The target was a YlxR domain-containing protein.

Target sequence: MARRALPERTCVGCRKRAPASELLRIVAFGDGAGHFSLRPDAARRLPGRGANMHPDPACFAQAVRRRAFGRALRIAGIIDHGVLAEHVDAPTPTTGQPDRSRVASKVGRPT

Starting nanobody, numbered sequentially along its chain: QVQLVESGGGLVQAGASLRLSCAASGSTYFDIPPFMGWYRQAPGKQRELVAAITSDSGSTNYADSVKGRFTISRDRAKNMVYLQMNSLKPEDTAVYYCNFAGPVGSPNGPSWGQGTQVTVSS

Predicted structure:
Amino acid sequence: MARRALPERTCVGCRKRAPASELLRIVAFGDGAGHFSLRPDAARRLPGRGANMHPDPACFAQAVRRRAFGRALRIAGIIDHGVLAEHVDAPTPTTGQPDRSRVASKVGRPT
Amino acid sequence: QVQLVESGGGLVQAGASLRLSCAASGSTYFDIPPFMGWYRQAPGKQRELVAAITSDSGSTNYADSVKGRFTISRDRAKNMVYLQMNSLKPEDTAVYYCNFAGPVGSPNGPSWGQGTQVTVSS
């Protein structure tokens, strides 16, 4: 009798393979304006592109640091991690936007 | 499938205020808090983002032309999104569309309402 193999997925945080049953599926919702919200899909029922991650703060923090969600979900823009951070009991990443004021404003040569 | 209905548009004079409402109804994958926004389109112009909000983080994004005058908010319990528009200018004249974010990579992408007209006279 052939034995059924367990499906495996890669955690986007730590990059380790694990059974899909141990990983949280994550879906991004987009507004069409470059703003996205990451949502946990514990039941694996949401349509759309998914990413998989261990449901713990360490893997979440690593995925944020490495910008792994954008690559895995094929999104570019402003990504709101707040709902996902709360779900995995992690600190919400705050806006730590680079300060562009030092170089962005220059008096241009008059034309 | 989500159905969006905008309301609250009208004809007002410059300096006035309006409050737009967007009601979301129907069977939906959006039982978790969605990300929603408002777009507008003036005659002969491209549709542009006005404001967007995420439900739980409180993150907002506004077009530069409306910052400080417009405020987006939502009532998750009623599936409502609002746009408070203060200090209205003739340049704000447009059809305003509600947008309900959708899952990326899904055939059921973002949902749009049919729009509500806002006209601001001098």

All structures and outcomes here were predicted by a model, and none was measured in a laboratory.

## Trial 1: Positions 55 and 103

The S55->Q + P103->I variant showed greatly reduced predicted binding. In the starting design, which served as the baseline, S55 in CDR2 hydrogen-bonded to target R39, and P103 in CDR3 lay against target F29 and P47. The variant could not be placed reliably on the target. Proline's rigid ring may have suited that nonpolar surface, but either mutation could have been responsible.

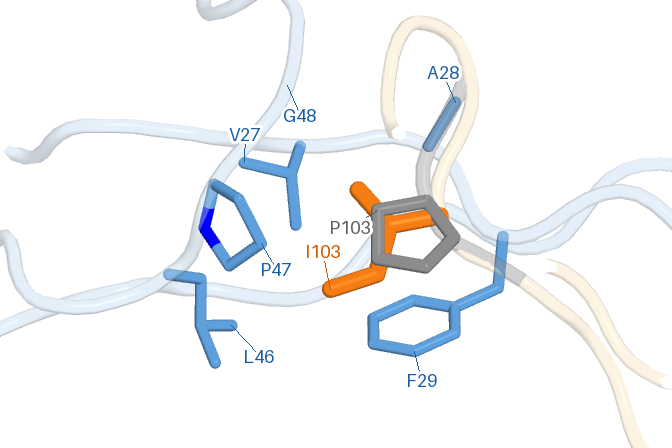
P103->I near target V27, A28, F29, L46, P47 and G48, with the old side chain gray, the new one orange and target residues blue. Throughout, dashed lines are the polar contacts of just the one model drawn; a bond that most other predictions lack is treated as absent in the text.

## Trial 2: Positions 29 and 57

It would seem that Y29->M + S57->A left predicted affinity about where it was. Methionine lost the tyrosine's contact with target P47, while position 57 had no lasting contact in either form. As the pose shifted, binder F35 left target D31, but binder D31 formed a salt bridge with target R45 and binder I32 met target L46. Gains and losses may have cancelled, and the baseline was kept.

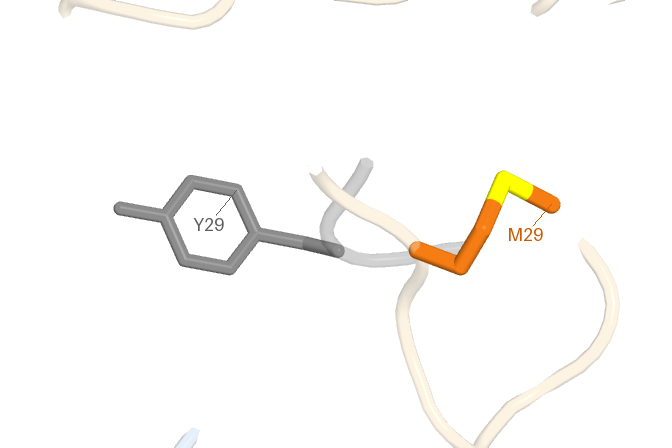
Y29->M, with the old binder laid onto the new pose and no target residue close enough to draw.

## Trial 3: Positions 30 and 101

The model indicated that F30->A + A101->L severely weakened the interface. Both original residues had rested against target F29, and the variant had no dependable pose. Removing an aromatic ring while enlarging a small side chain may have spoiled the fit around that target residue.

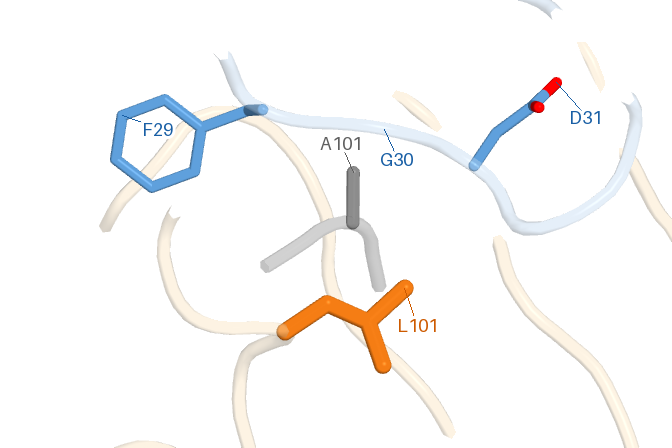
A101->L beside target F29, G30 and D31.

## Trial 4: Positions 30 and 33

Put simply, F30->I + P33->S was predicted to make the binder stick much as before. Position 30 lost target F29, but S33 reached it, as the proline had not. In the shifted pose, binder I32 met target L46 and made a backbone hydrogen bond to target R39, while binder P34 met target S37. CDR1 apparently compensated, and the baseline stood.

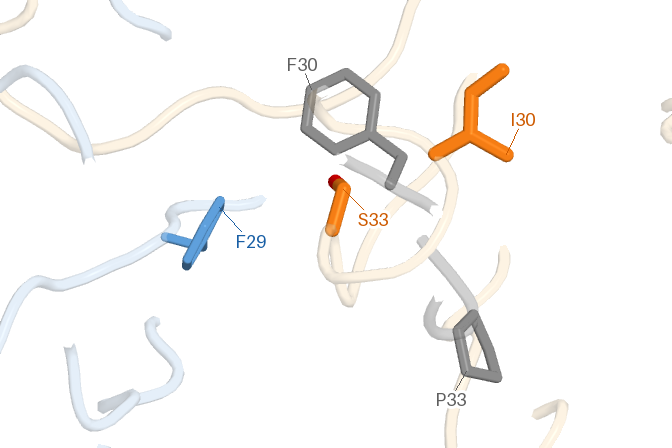
F30->I + P33->S near target F29, with the old binder laid onto the new pose.

## Trial 5: Positions 30 and 59

The F30->A + S59->G variant showed reduced predicted binding. Alanine lost the contact with target F29, and position 59 had no steady partner before or after. Isoleucine had lost the same contact without a net penalty, so the cost here may have come from missing compensation, the smaller side chain or glycine's flexibility.

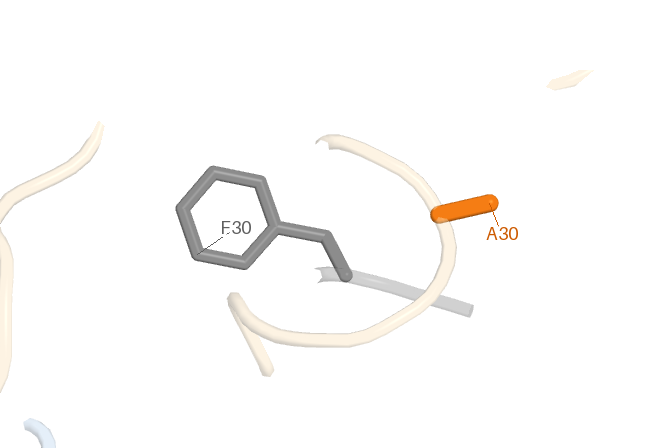
F30->A, with the old binder laid onto the new pose and no target residue within drawing range.

## Trial 6: Positions 35 and 105

It appeared that F35->Q + G105->W left predicted affinity lower. Glutamine gave up the aromatic ring's packing against target D31, H35 and S37. Where glycine had only grazed target G48 and R49, W105 lay against target R49 and R74 and hydrogen-bonded to the backbone of target L73. The pose moved, bringing binder Y29 to target L46 but breaking the backbone bond between binder V104 and target R49. The new contacts apparently did not repay those lost.

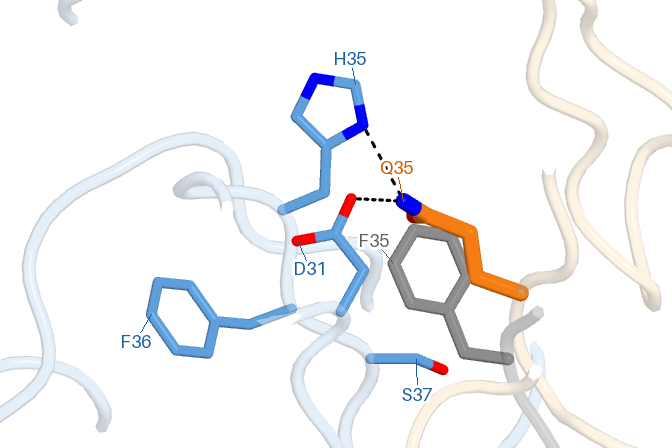
F35->Q beside target D31, H35, F36 and S37.

## Trial 7: Positions 29 and 55

According to the model, Y29->M + S55->F weakened the interface. The pose shifted, and both the packing against target P47 and the hydrogen bond to target R39 disappeared. Since Y29->M had been tolerated in trial 2, suspicion fell on phenylalanine, which lacks serine's hydroxyl, although its effect was not isolated.

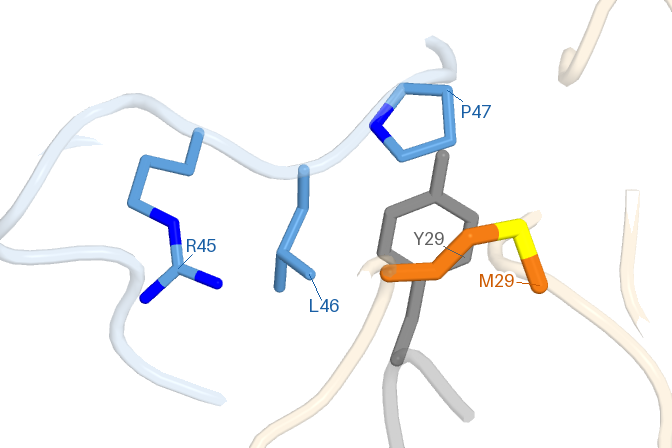
Y29->M near target R45, L46 and P47.

## Trial 8: Positions 102 and 110

In short, G102->D + P110->M was predicted to make the binder stick less tightly. Binder G102 had shared a backbone hydrogen bond with target G30, whereas aspartate only brushed target F29. Methionine lost the proline's faint contact with target G30. The missing backbone bond was a plausible cause.

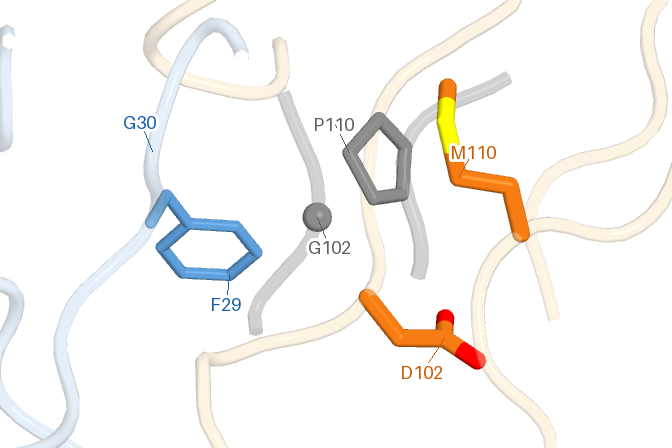
G102->D + P110->M near target F29 and G30.

## Trial 9: Positions 35 and 54

The F35->W + T54->E variant showed improved predicted binding. Tryptophan in CDR1 kept contact with target D31 and H35, though not S37. In CDR2, E54 reached target R102 and V103, where threonine had made no lasting contact, and the shifted pose brought binder framework residue W112 against target G32. A broader ring and a longer side chain may both have helped. The pair was carried forward into a new baseline.

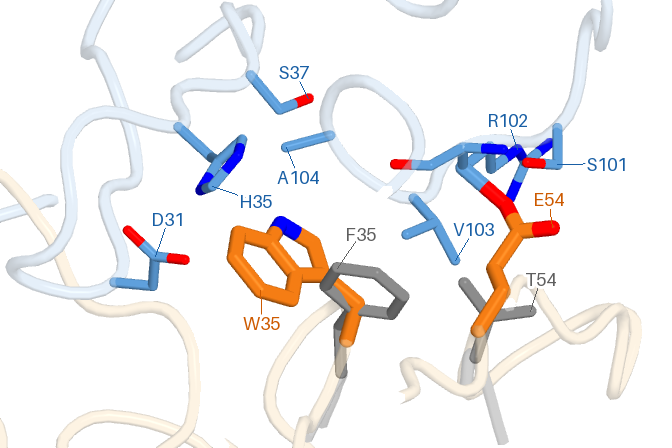
F35->W + T54->E near target D31, H35, S37, R102 and V103, with the old binder laid onto the new pose.

## Trial 10: Positions 61 and 101

It would seem that N61->D + A101->F left predicted affinity far lower. Binder N61 had lightly touched target D99, S101 and V103, and binder A101 had sat against target F29. No reliable pose emerged. As in trial 3, a large residue at 101 may have lacked room, though a new negative charge near target D99 could also have hurt.

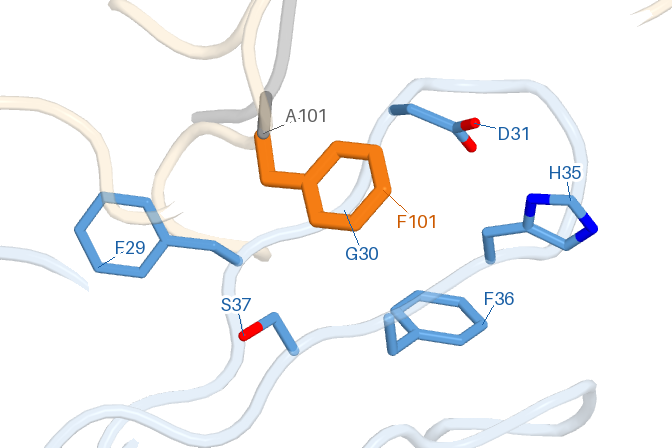
A101->F among target F29, G30, D31, H35, F36 and S37.

## Trial 11: Positions 30 and 53

The model suggested that F30->L + I53->V left the interface about as strong as before. Leucine lost target F29, and valine lost a marginal contact with target V103. Binder L49 also left target H35, but binder W35 and E54 gained target V107 and G108, respectively. The ring at position 30 again looked dispensable, and the baseline was unchanged.

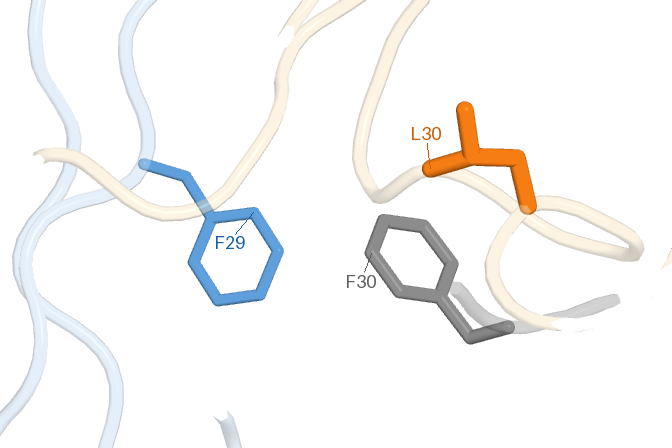
F30->L near target F29.

## Trial 12: Positions 35 and 103

Put simply, W35->M + P103->T was predicted to make the binder stick far less tightly. W35 had covered target D31 and H35, and P103 had met target F29 and P47. With both rings gone, no credible pose was found. This echoed trials 1 and 6 without showing which loss mattered more.

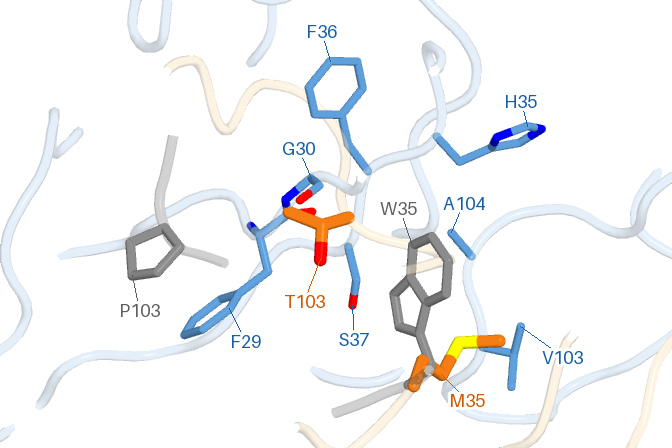
W35->M + P103->T near target F29, G30, H35, F36 and S37, with the variant laid onto the earlier pose.

## Trial 13: Positions 54 and 56

The E54->R + D56->E variant showed sharply reduced predicted binding. E56 formed a salt bridge with target R39, where aspartate had had no steady partner. However, arginine lost the contacts with target R102 and V103, and binder W112 left target G32 and A33 as the pose moved. Reversing a charge near target R102 may have cost more than the salt bridge returned.

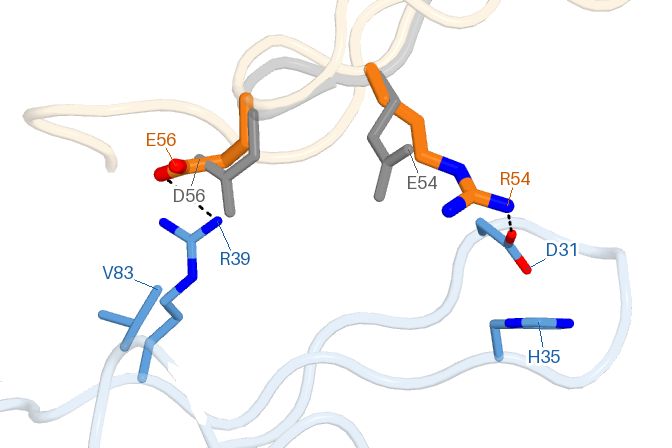
E54->R + D56->E with target D31, H35, R39 and V83, the old binder laid onto the new pose.

## Trial 14: Positions 33 and 102

It appeared that P33->S + G102->Q left predicted affinity higher. Unlike aspartate in trial 8, glutamine preserved the backbone hydrogen bond with target G30. S33 gained a glancing contact with target F29, and binder P110 settled against target G32 in an adjusted pose. These small changes did not clearly explain the gain. Both mutations joined the baseline.

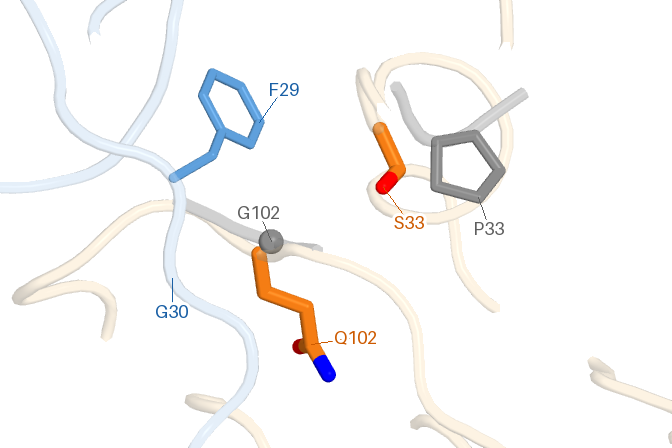
P33->S + G102->Q near target F29 and G30.

## Trial 15: Positions 32 and 105

In the model, I32->R + G105->I weakened the interface. Binder I32 had packed against target F29 and P47, a nonpolar patch that charged arginine did not engage. I105 reached target P47, where glycine had only skimmed G48 and R49, but the pose shifted and binder V104 lost its backbone bond to target R49. The same bond had broken with W105, suggesting that this loop position needed glycine's small size or flexibility.

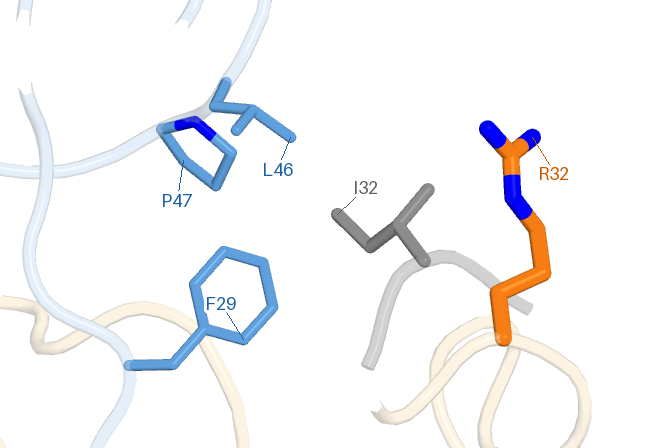
I32->R near target F29, L46 and P47.

## Trial 16: Positions 32 and 103

In plain terms, I32->P + P103->R was predicted to make the binder stick much less tightly. P32 lost target F29 and P47, while R103 kept both and hydrogen-bonded to the backbone of P47. In the altered pose, binder E54 formed a salt bridge with target R39 and binder V104 met target F29. Yet binder W35 left target H35, and V104 lost its backbone bond to target R49. Added polar contacts again seemed a poor exchange for the established fit.

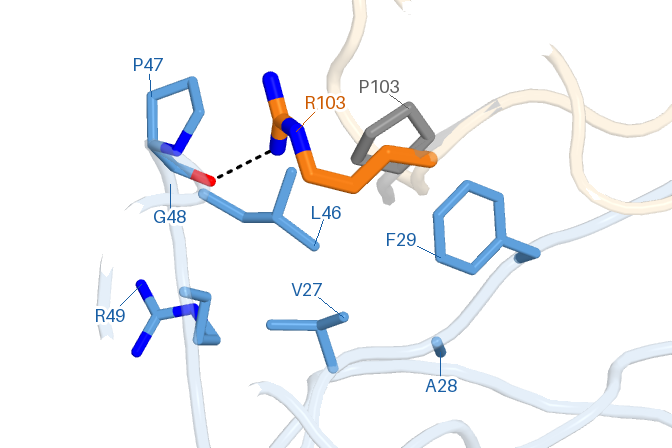
P103->R among target V27, A28, F29, L46, P47, G48 and R49.

## Trial 17: Positions 29 and 104

The Y29->I + V104->L variant showed greatly reduced predicted binding. Binder V104 had made backbone hydrogen bonds with target A28 and R49 while nestling against target A28, F36 and I75. Leucine kept A28 and F36 but lost R49 and I75, suggesting that the longer side chain fitted poorly. Binder I29 also lost target P47 and binder W35 lost target H35, although binder A52 gained target V107.

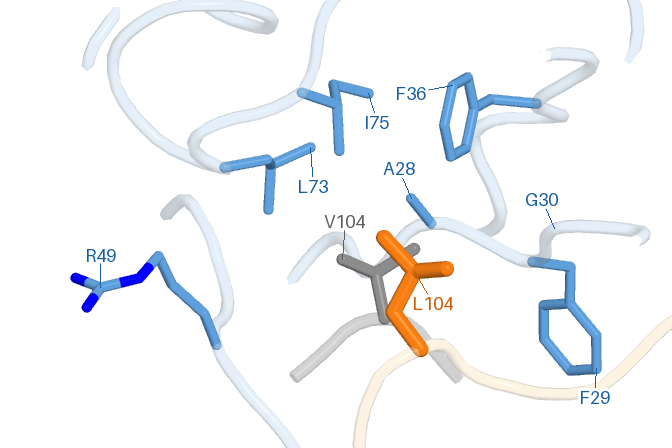
V104->L among target A28, F29, F36, R49, L73 and I75.

## Trial 18: Positions 35 and 102

It would seem that W35->F + Q102->P left predicted affinity lower. Proline, which has no backbone amide hydrogen to donate, lost the bond to target G30 and only grazed target F29. Phenylalanine kept target D31 but exchanged target H35 and V107 for F29, G30 and S37. The shifted pose pressed binder S33 against target F29 and gave binder E54 and D56 salt bridges with target R39, but parted binder Y39 from target D31 and A33. Either mutation could have contributed to the decline.

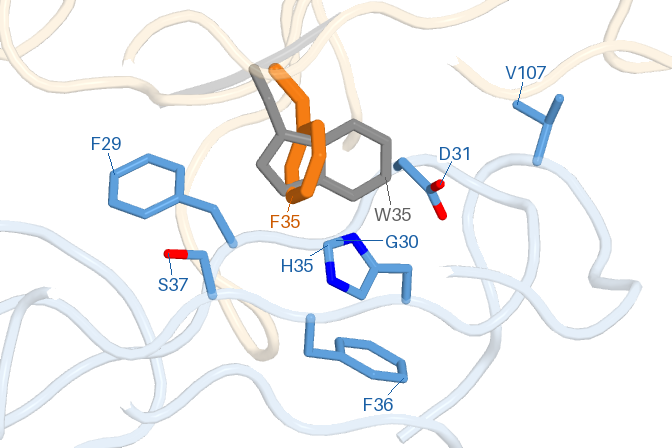
W35->F among target F29, G30, D31, H35, S37 and V107.

## Trial 19: Positions 34 and 35

The model indicated that P34->E + W35->N severely weakened the interface. Binder P34 had rested on target F29, and W35 on target D31, H35 and V107. The variant had no trustworthy pose, perhaps because polar side chains could not replace the packing surfaces of these rings.

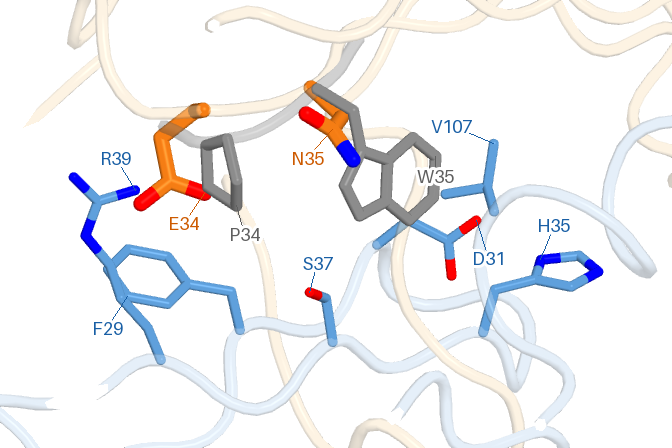
P34->E + W35->N near target F29, D31, H35, S37, R39 and V107, with the variant laid onto the earlier pose.

## What the predictions favored

The best design was the baseline from trial 14, carrying P33->S + F35->W + T54->E + G102->Q. Its interface was confidently modelled and was predicted to be far better than that of the starting design.

Final sequence: QVQLVESGGGLVQAGASLRLSCAASGSTYFDISPWMGWYRQAPGKQRELVAAIESDSGSTNYADSVKGRFTISRDRAKNMVYLQMNSLKPEDTAVYYCNFAQPVGSPNGPSWGQGTQVTVSS

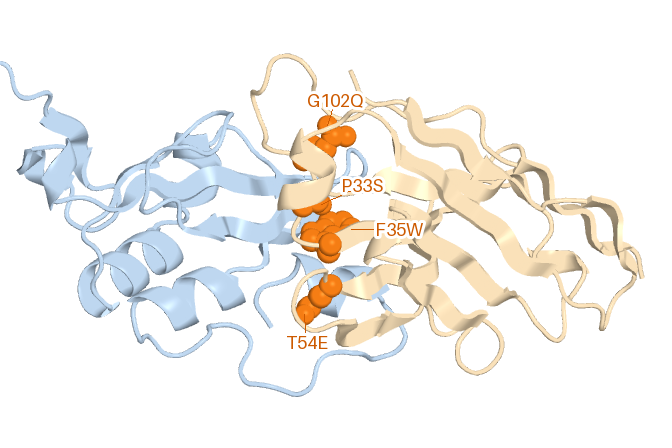
The final complex, with the target pale blue, the binder pale orange and side chains that differ from the start as orange spheres.

The predictions favored a CDR3 that paired with the target's backbone, through binder Q102 to target G30 and binder V104 to target A28 and R49. Around those bonds they favored a small alanine at 101, proline at 103 against target F29 and P47, valine at 104 against target F36 and I75, and glycine at 105.

In CDR1, they favored nonpolar I32 and P34 beside target F29, and an aromatic residue at 35, with tryptophan covering target D31, H35 and V107 in the best design. Binder Y39, N99, P110 and W112 held the target loop from D31 to A33, and binder N61 hydrogen-bonded to the backbone of target V103. Glutamate at 54 accompanied an improvement but made no steady contact in the final model, so its role remained uncertain.

The predictions disfavored bulk at binder positions 101 and 105, leucine at 104, replacement of P103, aspartate or proline at 102, nonaromatic residues at 35, arginine or proline at 32, and arginine at 54. Because mutations came in pairs, each of these preferences was an inference. New salt bridges did not rescue variants that had lost central packing or backbone hydrogen bonds.